# Side-chain replacements in an antibody against the molybdopterin synthase sulfur carrier subunit

The starting design is an antibody Fv modelled against the molybdopterin synthase sulfur carrier subunit. Its heavy chain (HC) and light chain (LC) are each numbered sequentially, and residues without these labels belong to the target. All structures and binding effects here are computed, not measured in a laboratory.

Target: MSINVLFFARYSEAVGWDSLEVEGDFATVEDLRKTLAADPGFEVLNETSLMCARNQELCNLDEPLQAGDEVAFFPPVTGG

Starting design: VH: DVKLQESGGGLVQPGGSLKLSCAASGFTFSDYDFSWVRQTPEKRLEWVAYIGTRENIMYYPDTVKGRFTISRDNAKNTLYLQMNSLKEDTAMYYCARAANQPYYGRTPDVWGAGTTVTVSS VL: DIQMTQSPSSLSASLGGKVTITCKASQDVLKYLAWYQHKPGKGPRLLIHYADTLEPGIPSRFSGSGSGRDYSFSISNLEPEDIATYYCLQALLNGTFGGGTKLEIK

A model of the two together, with the target as the first chain:
């Protein structure tokens, strides 16, 4: 399946891209996160404070994925 | 010696397709990220595509998204660029290896000599 | 995208002289700024990464500096082999190049 992955704030700067196409078999957002985090330059995705959204709705890492979904990873809002 | 060699450029009609190859030698190909970068006739350099080490993580700018596909064959030490629906894509196309070191970001440290693509009716 | 404004677009200088090229980013690029030399028939050659760090094998007459949005590149003691086009690259996000500077030796 193909997933469109977005990165916001300092995660995009750490990864170097604000959007990626990622192919693989991902049952959940966590499966996607683990796959990305295993690659060089994606280690920021191992932060325990990491936030995510599926199709523009906040979700937990156990959120199920479908082909063509959009997943965003971002740090918590500052100050708040 | 670390070396990248592009091939597959040529003359193609608007709407046509072309596949570029980049052969790599002198290093462990599967340890590195790769990109295609092009130089336009106006001498501008533009990022065209990126692929991660494991063949499944790709970046495309909006100008080529949906038309171009980057791929790699780690067993053959070869990077590819499939270009479809060609239009304002005339350029010298370079294969480029990311430095894979701290403080480089995705900066390429090794480039090929390029292959020319001309889109002309 | 982060836009890179490189100046000048061309310049001419004497052997043994010094030239300076600048790049200004549309936002802070956190020193993720590289400089390339490009000669006809060859691929770009990386000279400097992280604004000021020379690549192995690059002569010390090449130098870089800057932070934030404003970066400079200099060549001192110009030699004929320095005839080339020079480009900056921001490598913080989505990678974008400056427009290039064509250097001629008179």
């Amino acid at each position: 399946m193909s997933i469109n992955v977005l990165f916001f704030a300092r995660y995009s700067e750490a990864v170097g891209w604000d959007s990626l196409e990622v192919e693989g078999d991902f049952a959940t957002v966590e499966d996607l996160r683990k796959t990305l985090a295993a690659d060089p330059g994606f280690e920021v995705l191992n932060e325990t404070s990491l936030m995510c959204a599926r199709n523009q709705e906040l979700c937990n890492l156990d959120e199920p994925l479908q082909a063509g979904d959009e997943v965003a990873f971002f740090p918590p809002v500052t100050g708040g | 010696d670390v070396k990248l060699q592009e091939s597959g450029g040529g003359l193609v009609q608007p709407g046509g397709s072309l596949k570029l190859s980049c052969a790599a030698s002198g290093f462990t190909f599967s340890d590195y990220d790769f990109s295609w970068v092009r130089q336009t006739p106006e001498k501008r350099l533009e990022w065209v595509a990126y692929i991660g080490t494991r063949e499944n993580i790709m970046y495309y700018p909006d100008t080529v998204k949906g038309r171009f596909t980057i791929s790699r064959d780690n067993a053959k030490n070869t990077l590819y660029l499939q270009m479809n629906s060609l239009k304002e894509d005339t350029a010298m196309y370079y294969c480029a290896r990311a430095a894979n070191q701290p403080y480089y970001g995705r900066t390429p440290d090794v480039w090929g000599a390029g292959t020319t693509v001309t889109v002309s009716s | 995208d982060i836009q890179m404004t490189q100046s000048p677009s061309s310049l001419s200088a004497s052997l043994g002289g010094k030239v300076t090229i600048t790049c200004k980013a549309s936002q802070d690029v956190l020193k993720y700024l590289a400089w390339y030399q490009h000669k006809p028939g060859k691929g770009p050659r990386l000279l400097i990464h992280y604004a000021d760090t020379l690549e192995p094998g690059i002569p010390s007459r090449f130098s870089g500096s800057g932070s934030g949005r404003d970066y400079s590149f200099s060549i001192s003691n110009l030699e004929p082999e320095d005839i080339a086009t020079y480009y900056c690259l921001q490598a913080l996000l989505n990678g974008t190049f400056g427009g290039g500077t064509k250097l001629e030796i008179k």

HC Trp47, Tyr50, Tyr59 and Arg106 gather with LC Leu93 around the target's Trp17. In CDR-H2, HC Asn56 and Met58 pair backbone to backbone with a target strand at Glu23 and Glu21, while HC Arg54 reaches Thr35 and Asp39. In CDR-L3, LC Asn94 hydrogen-bonds to Gly16 and Asp18. Each mutant is compared with the parent, the best design up to that point.

## 1. HC Asn100 to tyrosine

The first mutant has tyrosine in place of HC Asn100, a CDR-H3 residue that only grazes Pro40. The modelled interface improves, and this mutant becomes the parent. The ring lies against Pro40 and Gly41, and HC Arg106 gains a hydrogen bond to the Pro40 backbone. A broad aromatic face probably covers this loop better than a short amide.

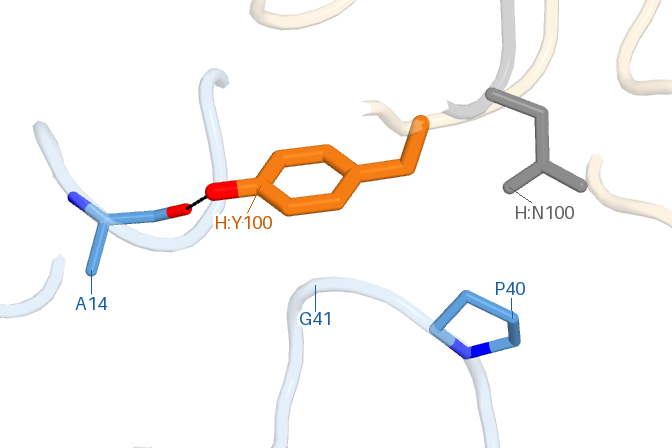
Tyrosine (orange) in place of HC Asn100 (gray), with target Ala14, Pro40 and Gly41 (blue). Here and below, any dashes link polar atoms that lie close in one sampled model; the description keeps to bonds found in a majority of the models.

## 2. LC Leu93 to isoleucine

Isoleucine goes in place of LC Leu93, which contacts Ser12, Trp17 and Asp18. The modelled interface holds level, so leucine stays. The isomer trades Asp18 for Glu13, and LC Asp1 comes near the similarly charged Asp18. Branching seems to matter little here.

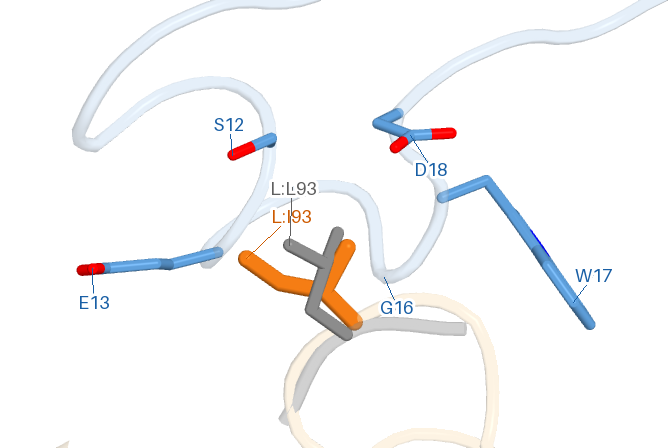
Isoleucine in place of LC Leu93, with target Ser12, Glu13 and Gly16 to Asp18.

## 3. HC Arg54 to glycine

HC Arg54 forms a salt bridge with Asp39. With glycine in its place, the modelled interface is about the same, and the parent is kept. Glycine hardly reaches Asp39, suggesting that the bridge contributes little net benefit.

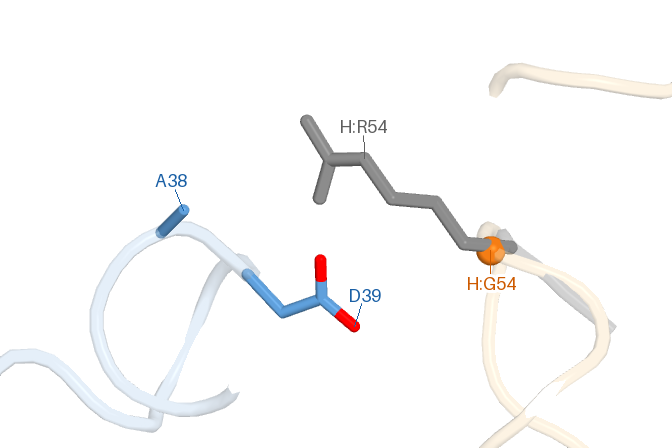
Glycine in place of HC Arg54, with target Ala38 and Asp39.

## 4. HC Met58 to phenylalanine

This mutant carries phenylalanine in place of HC Met58, which rests against Glu21 and bonds to its backbone. No appreciable change follows in the modelled interface, and methionine remains. The ring also touches Glu23, but the preserved backbone bond may matter more than either side chain.

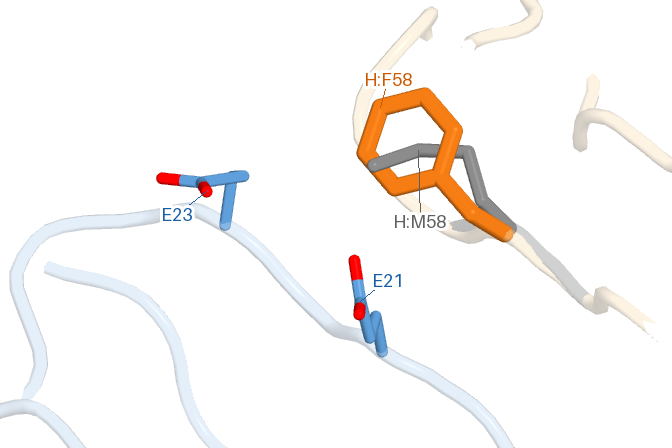
Phenylalanine in place of HC Met58, with target Glu21 and Glu23.

## 5. HC Tyr50 to valine

Valine is tested in place of HC Tyr50, a CDR-H2 residue lying against Trp17. The modelled interface deteriorates, and tyrosine is retained. Valine still reaches Trp17, but framework residue HC Trp47 loses its contact there. The smaller side chain probably seats the indole less securely.

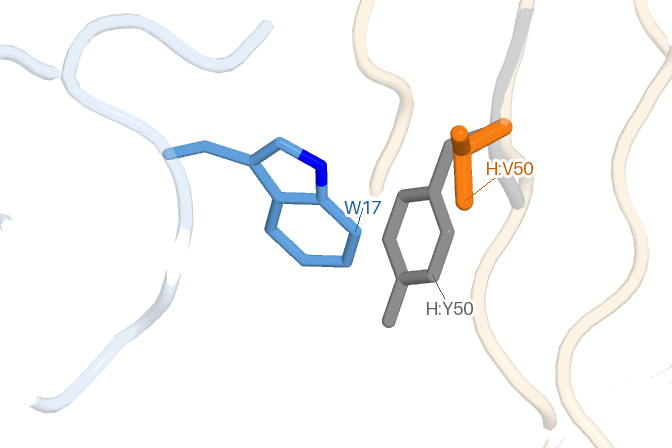
Valine in place of HC Tyr50, with target Trp17.

## 6. HC Gly52 to asparagine

HC Gly52, in CDR-H2, has no consistent contact with the target. With asparagine in its place, the modelled interface improves, giving a new parent that also carries HC Tyr100. The amide hydrogen-bonds to Asp39. This bond apparently outweighs two side effects: HC Asn56 loses some of its contacts with Glu23, and LC Asp1 approaches Asp18.

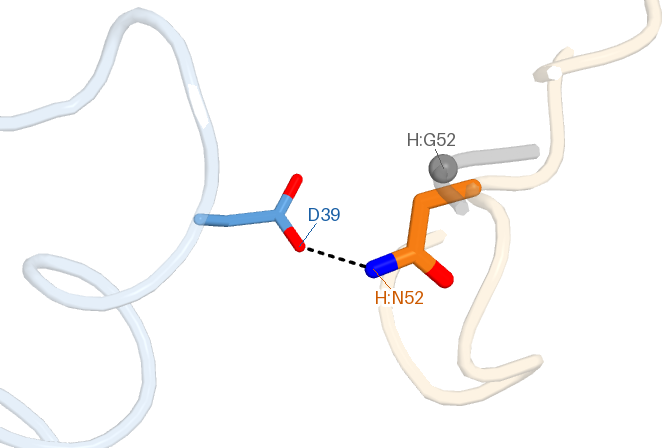
Asparagine in place of HC Gly52, with target Asp39.

## 7. HC Asn52 to serine

Serine in place of HC Asn52 alters the residue bonded to Asp39. The modelled interface deteriorates, so asparagine stays. Serine only brushes Asp39 and is probably too short to keep the bond. LC Asp1 moves away from Asp18, without making up the loss.

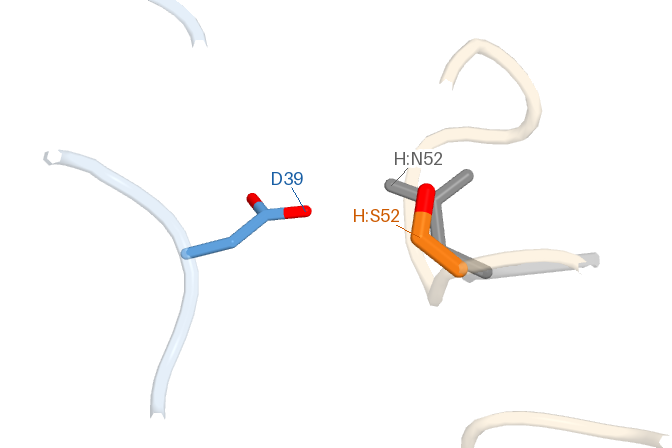
Serine in place of HC Asn52, with target Asp39.

## 8. LC Leu93 to glutamine

Glutamine in place of LC Leu93 puts a polar group beside Ser12, Trp17 and Asp18. The modelled interface neither improves nor deteriorates, and the parent stands. A new hydrogen bond to Ser12 may offset the lost Trp17 contact, while contact with Asp18 persists.

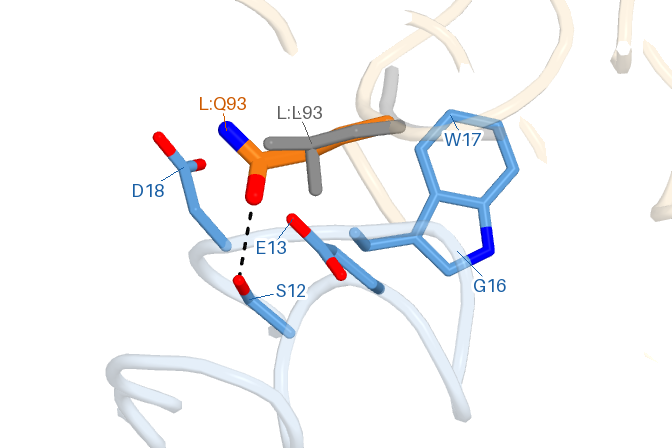
Glutamine in place of LC Leu93, with target Ser12, Glu13 and Gly16 to Asp18.

## 9. LC Leu93 to methionine

Methionine in place of LC Leu93 offers the same three neighbours a flexible, unbranched chain. Again the modelled interface is essentially unchanged, and leucine is kept. Methionine meets Ser12, Gly16 and Trp17, consistent with a site that accepts several shapes.

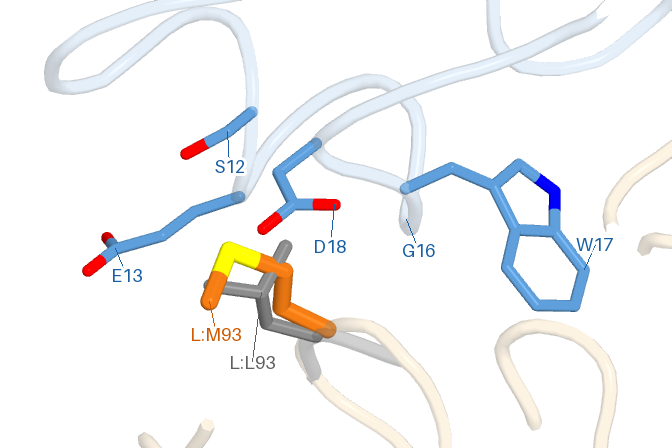
Methionine in place of LC Leu93, with target Ser12, Glu13 and Gly16 to Asp18.

## 10. HC Tyr50 to phenylalanine

Phenylalanine in place of HC Tyr50 removes the hydroxyl from the ring beside Trp17. The modelled interface matches that of the parent, which is retained. Contact with Trp17 survives, so the hydroxyl appears dispensable.

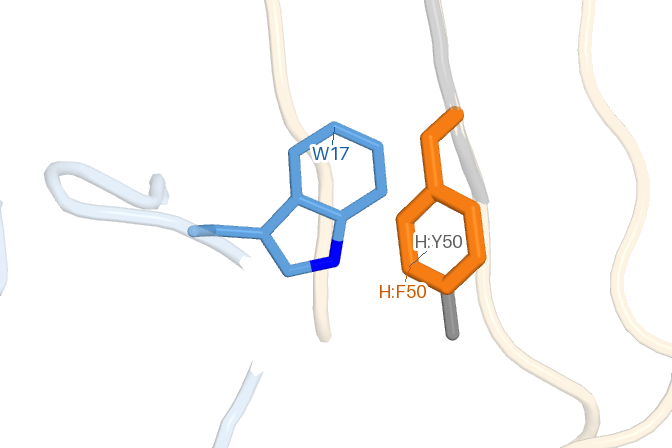
Phenylalanine in place of HC Tyr50, with target Trp17.

## 11. HC Tyr50 to methionine

Here methionine stands in place of HC Tyr50, the ring against Trp17. The modelled interface deteriorates sharply, and the replacement is dropped. The binding pose shifts, leaving methionine in marginal contact with Gln56. Hydrophobicity alone seems unable to substitute for a flat, rigid ring.

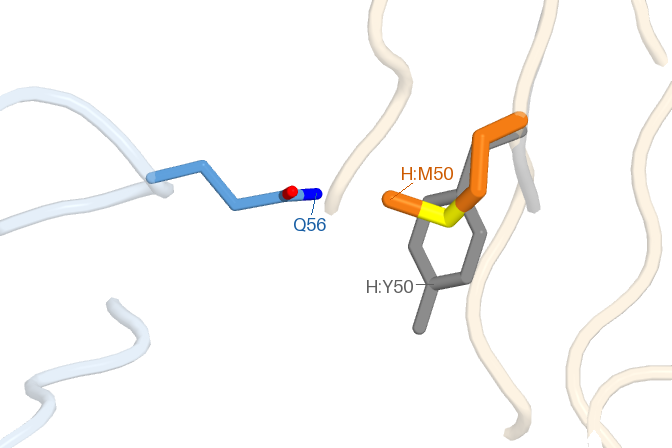
Methionine in place of HC Tyr50, with target Gln56 and the parent overlaid on the mutant's pose.

## 12. HC Tyr50 to threonine

Threonine in place of HC Tyr50 presents a small polar side chain to the Trp17 site. A large deterioration of the modelled interface follows, and tyrosine stays. The complex cannot be placed reliably, so no contacts explain the result. Threonine resembles valine in shape, and its polarity may compound the loss of the ring.

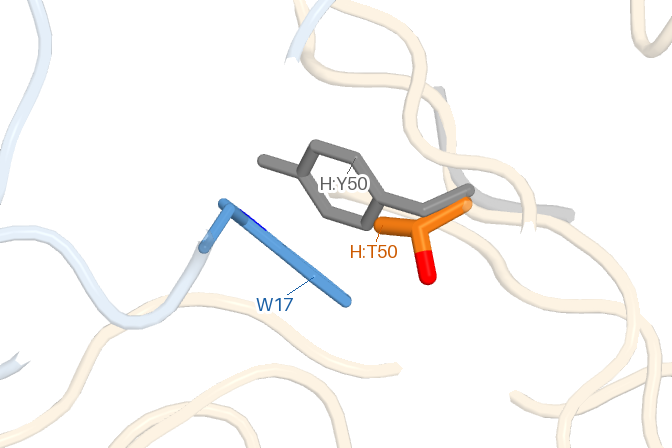
Threonine in place of HC Tyr50, with target Trp17 and the mutant overlaid on the parent's pose.

## 13. HC Tyr100 to phenylalanine

HC Tyr100 covers Pro40 and Gly41. Phenylalanine in its place leaves the modelled interface much as it was, and the parent is kept. Both contacts remain, pointing to the ring as the useful part.

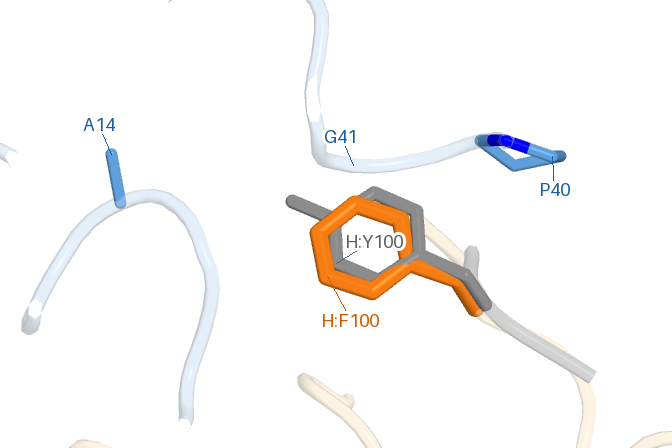
Phenylalanine in place of HC Tyr100, with target Ala14, Pro40 and Gly41.

## 14. HC Asn52 to aspartate

Aspartate in place of HC Asn52 changes the charge, but hardly the shape, of the hydrogen-bond partner of Asp39. The modelled interface deteriorates, and asparagine is retained. Aspartate touches Asp39 but has no amide to donate the bond, and the two carboxylates probably repel.

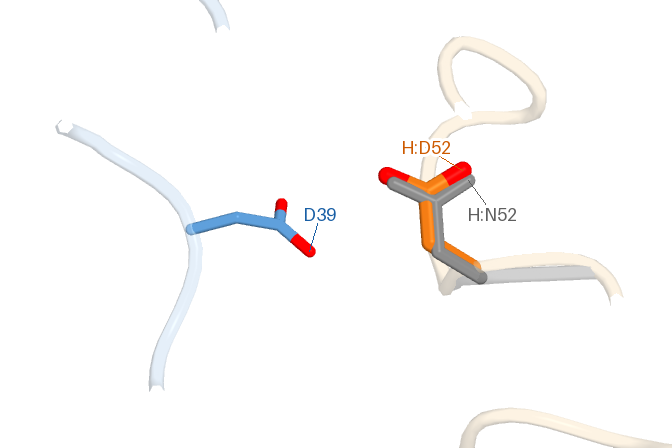
Aspartate in place of HC Asn52, with target Asp39.

## 15. HC Tyr100 to tryptophan

Tryptophan in place of HC Tyr100 enlarges the ring over Pro40 and Gly41. The modelled interface shows no real difference, so tyrosine remains. The indole meets the same two residues, suggesting that one ring already covers the useful surface.

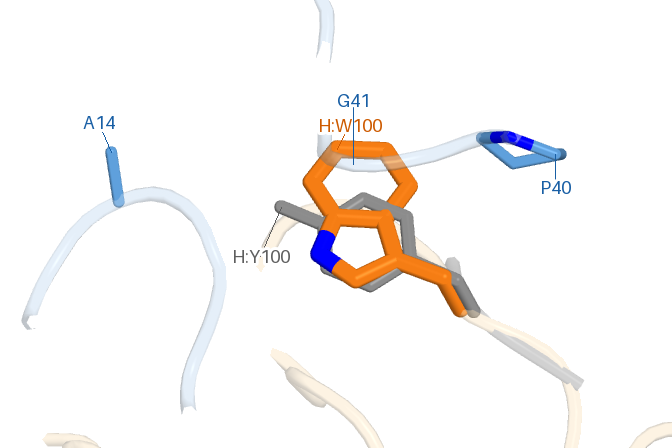
Tryptophan in place of HC Tyr100, with target Ala14, Pro40 and Gly41.

## 16. HC Glu55 to glycine

Glycine is put in place of HC Glu55, a CDR-H2 residue with no lasting target contact. The modelled interface is unaffected, and the parent stands. Glycine makes no stable contact either, which probably explains the indifference.

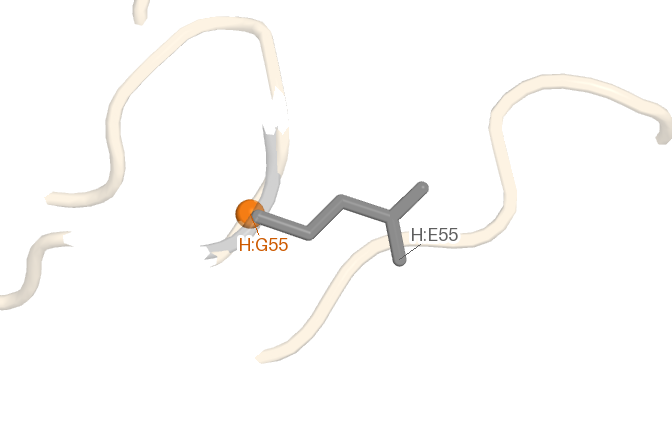
Glycine in place of HC Glu55, with no target residue near enough to show.

## What the target favors

The best design is the mutant from trial 6, carrying HC Tyr100 and HC Asn52. Its interface is predicted with confidence and improves greatly on the start.

Final design: VH: DVKLQESGGGLVQPGGSLKLSCAASGFTFSDYDFSWVRQTPEKRLEWVAYINTRENIMYYPDTVKGRFTISRDNAKNTLYLQMNSLKEDTAMYYCARAAYQPYYGRTPDVWGAGTTVTVSS VL: DIQMTQSPSSLSASLGGKVTITCKASQDVLKYLAWYQHKPGKGPRLLIHYADTLEPGIPSRFSGSGSGRDYSFSISNLEPEDIATYYCLQALLNGTFGGGTKLEIK

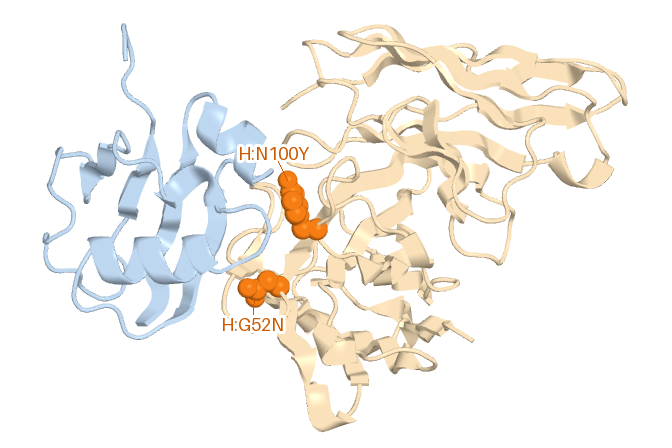
The final complex, with the target pale blue, the binder pale orange and side chains that differ from the start as orange spheres.

The predictions favor an aromatic ring at HC 50 against Trp17, either tyrosine or phenylalanine. They favor another at HC 100 over Pro40 and Gly41, where tyrosine, phenylalanine and tryptophan perform alike. At HC 52 they favor asparagine, a neutral hydrogen-bond donor long enough to reach Asp39.

The final model also keeps the backbone pairing of CDR-H2 with Glu21 and Glu23, the bonds from LC Asn94 to Gly16 and Asp18, and HC Ile57 against Leu20, Leu36, Asp39 and Phe42, although no replacement tests their necessity. HC 54, HC 55, HC 58 and LC 93 tolerate the replacements tried, without gain. The predictions weigh against glycine, serine or a negative charge at HC 52 and, most strongly, against giving up the ring beside Trp17.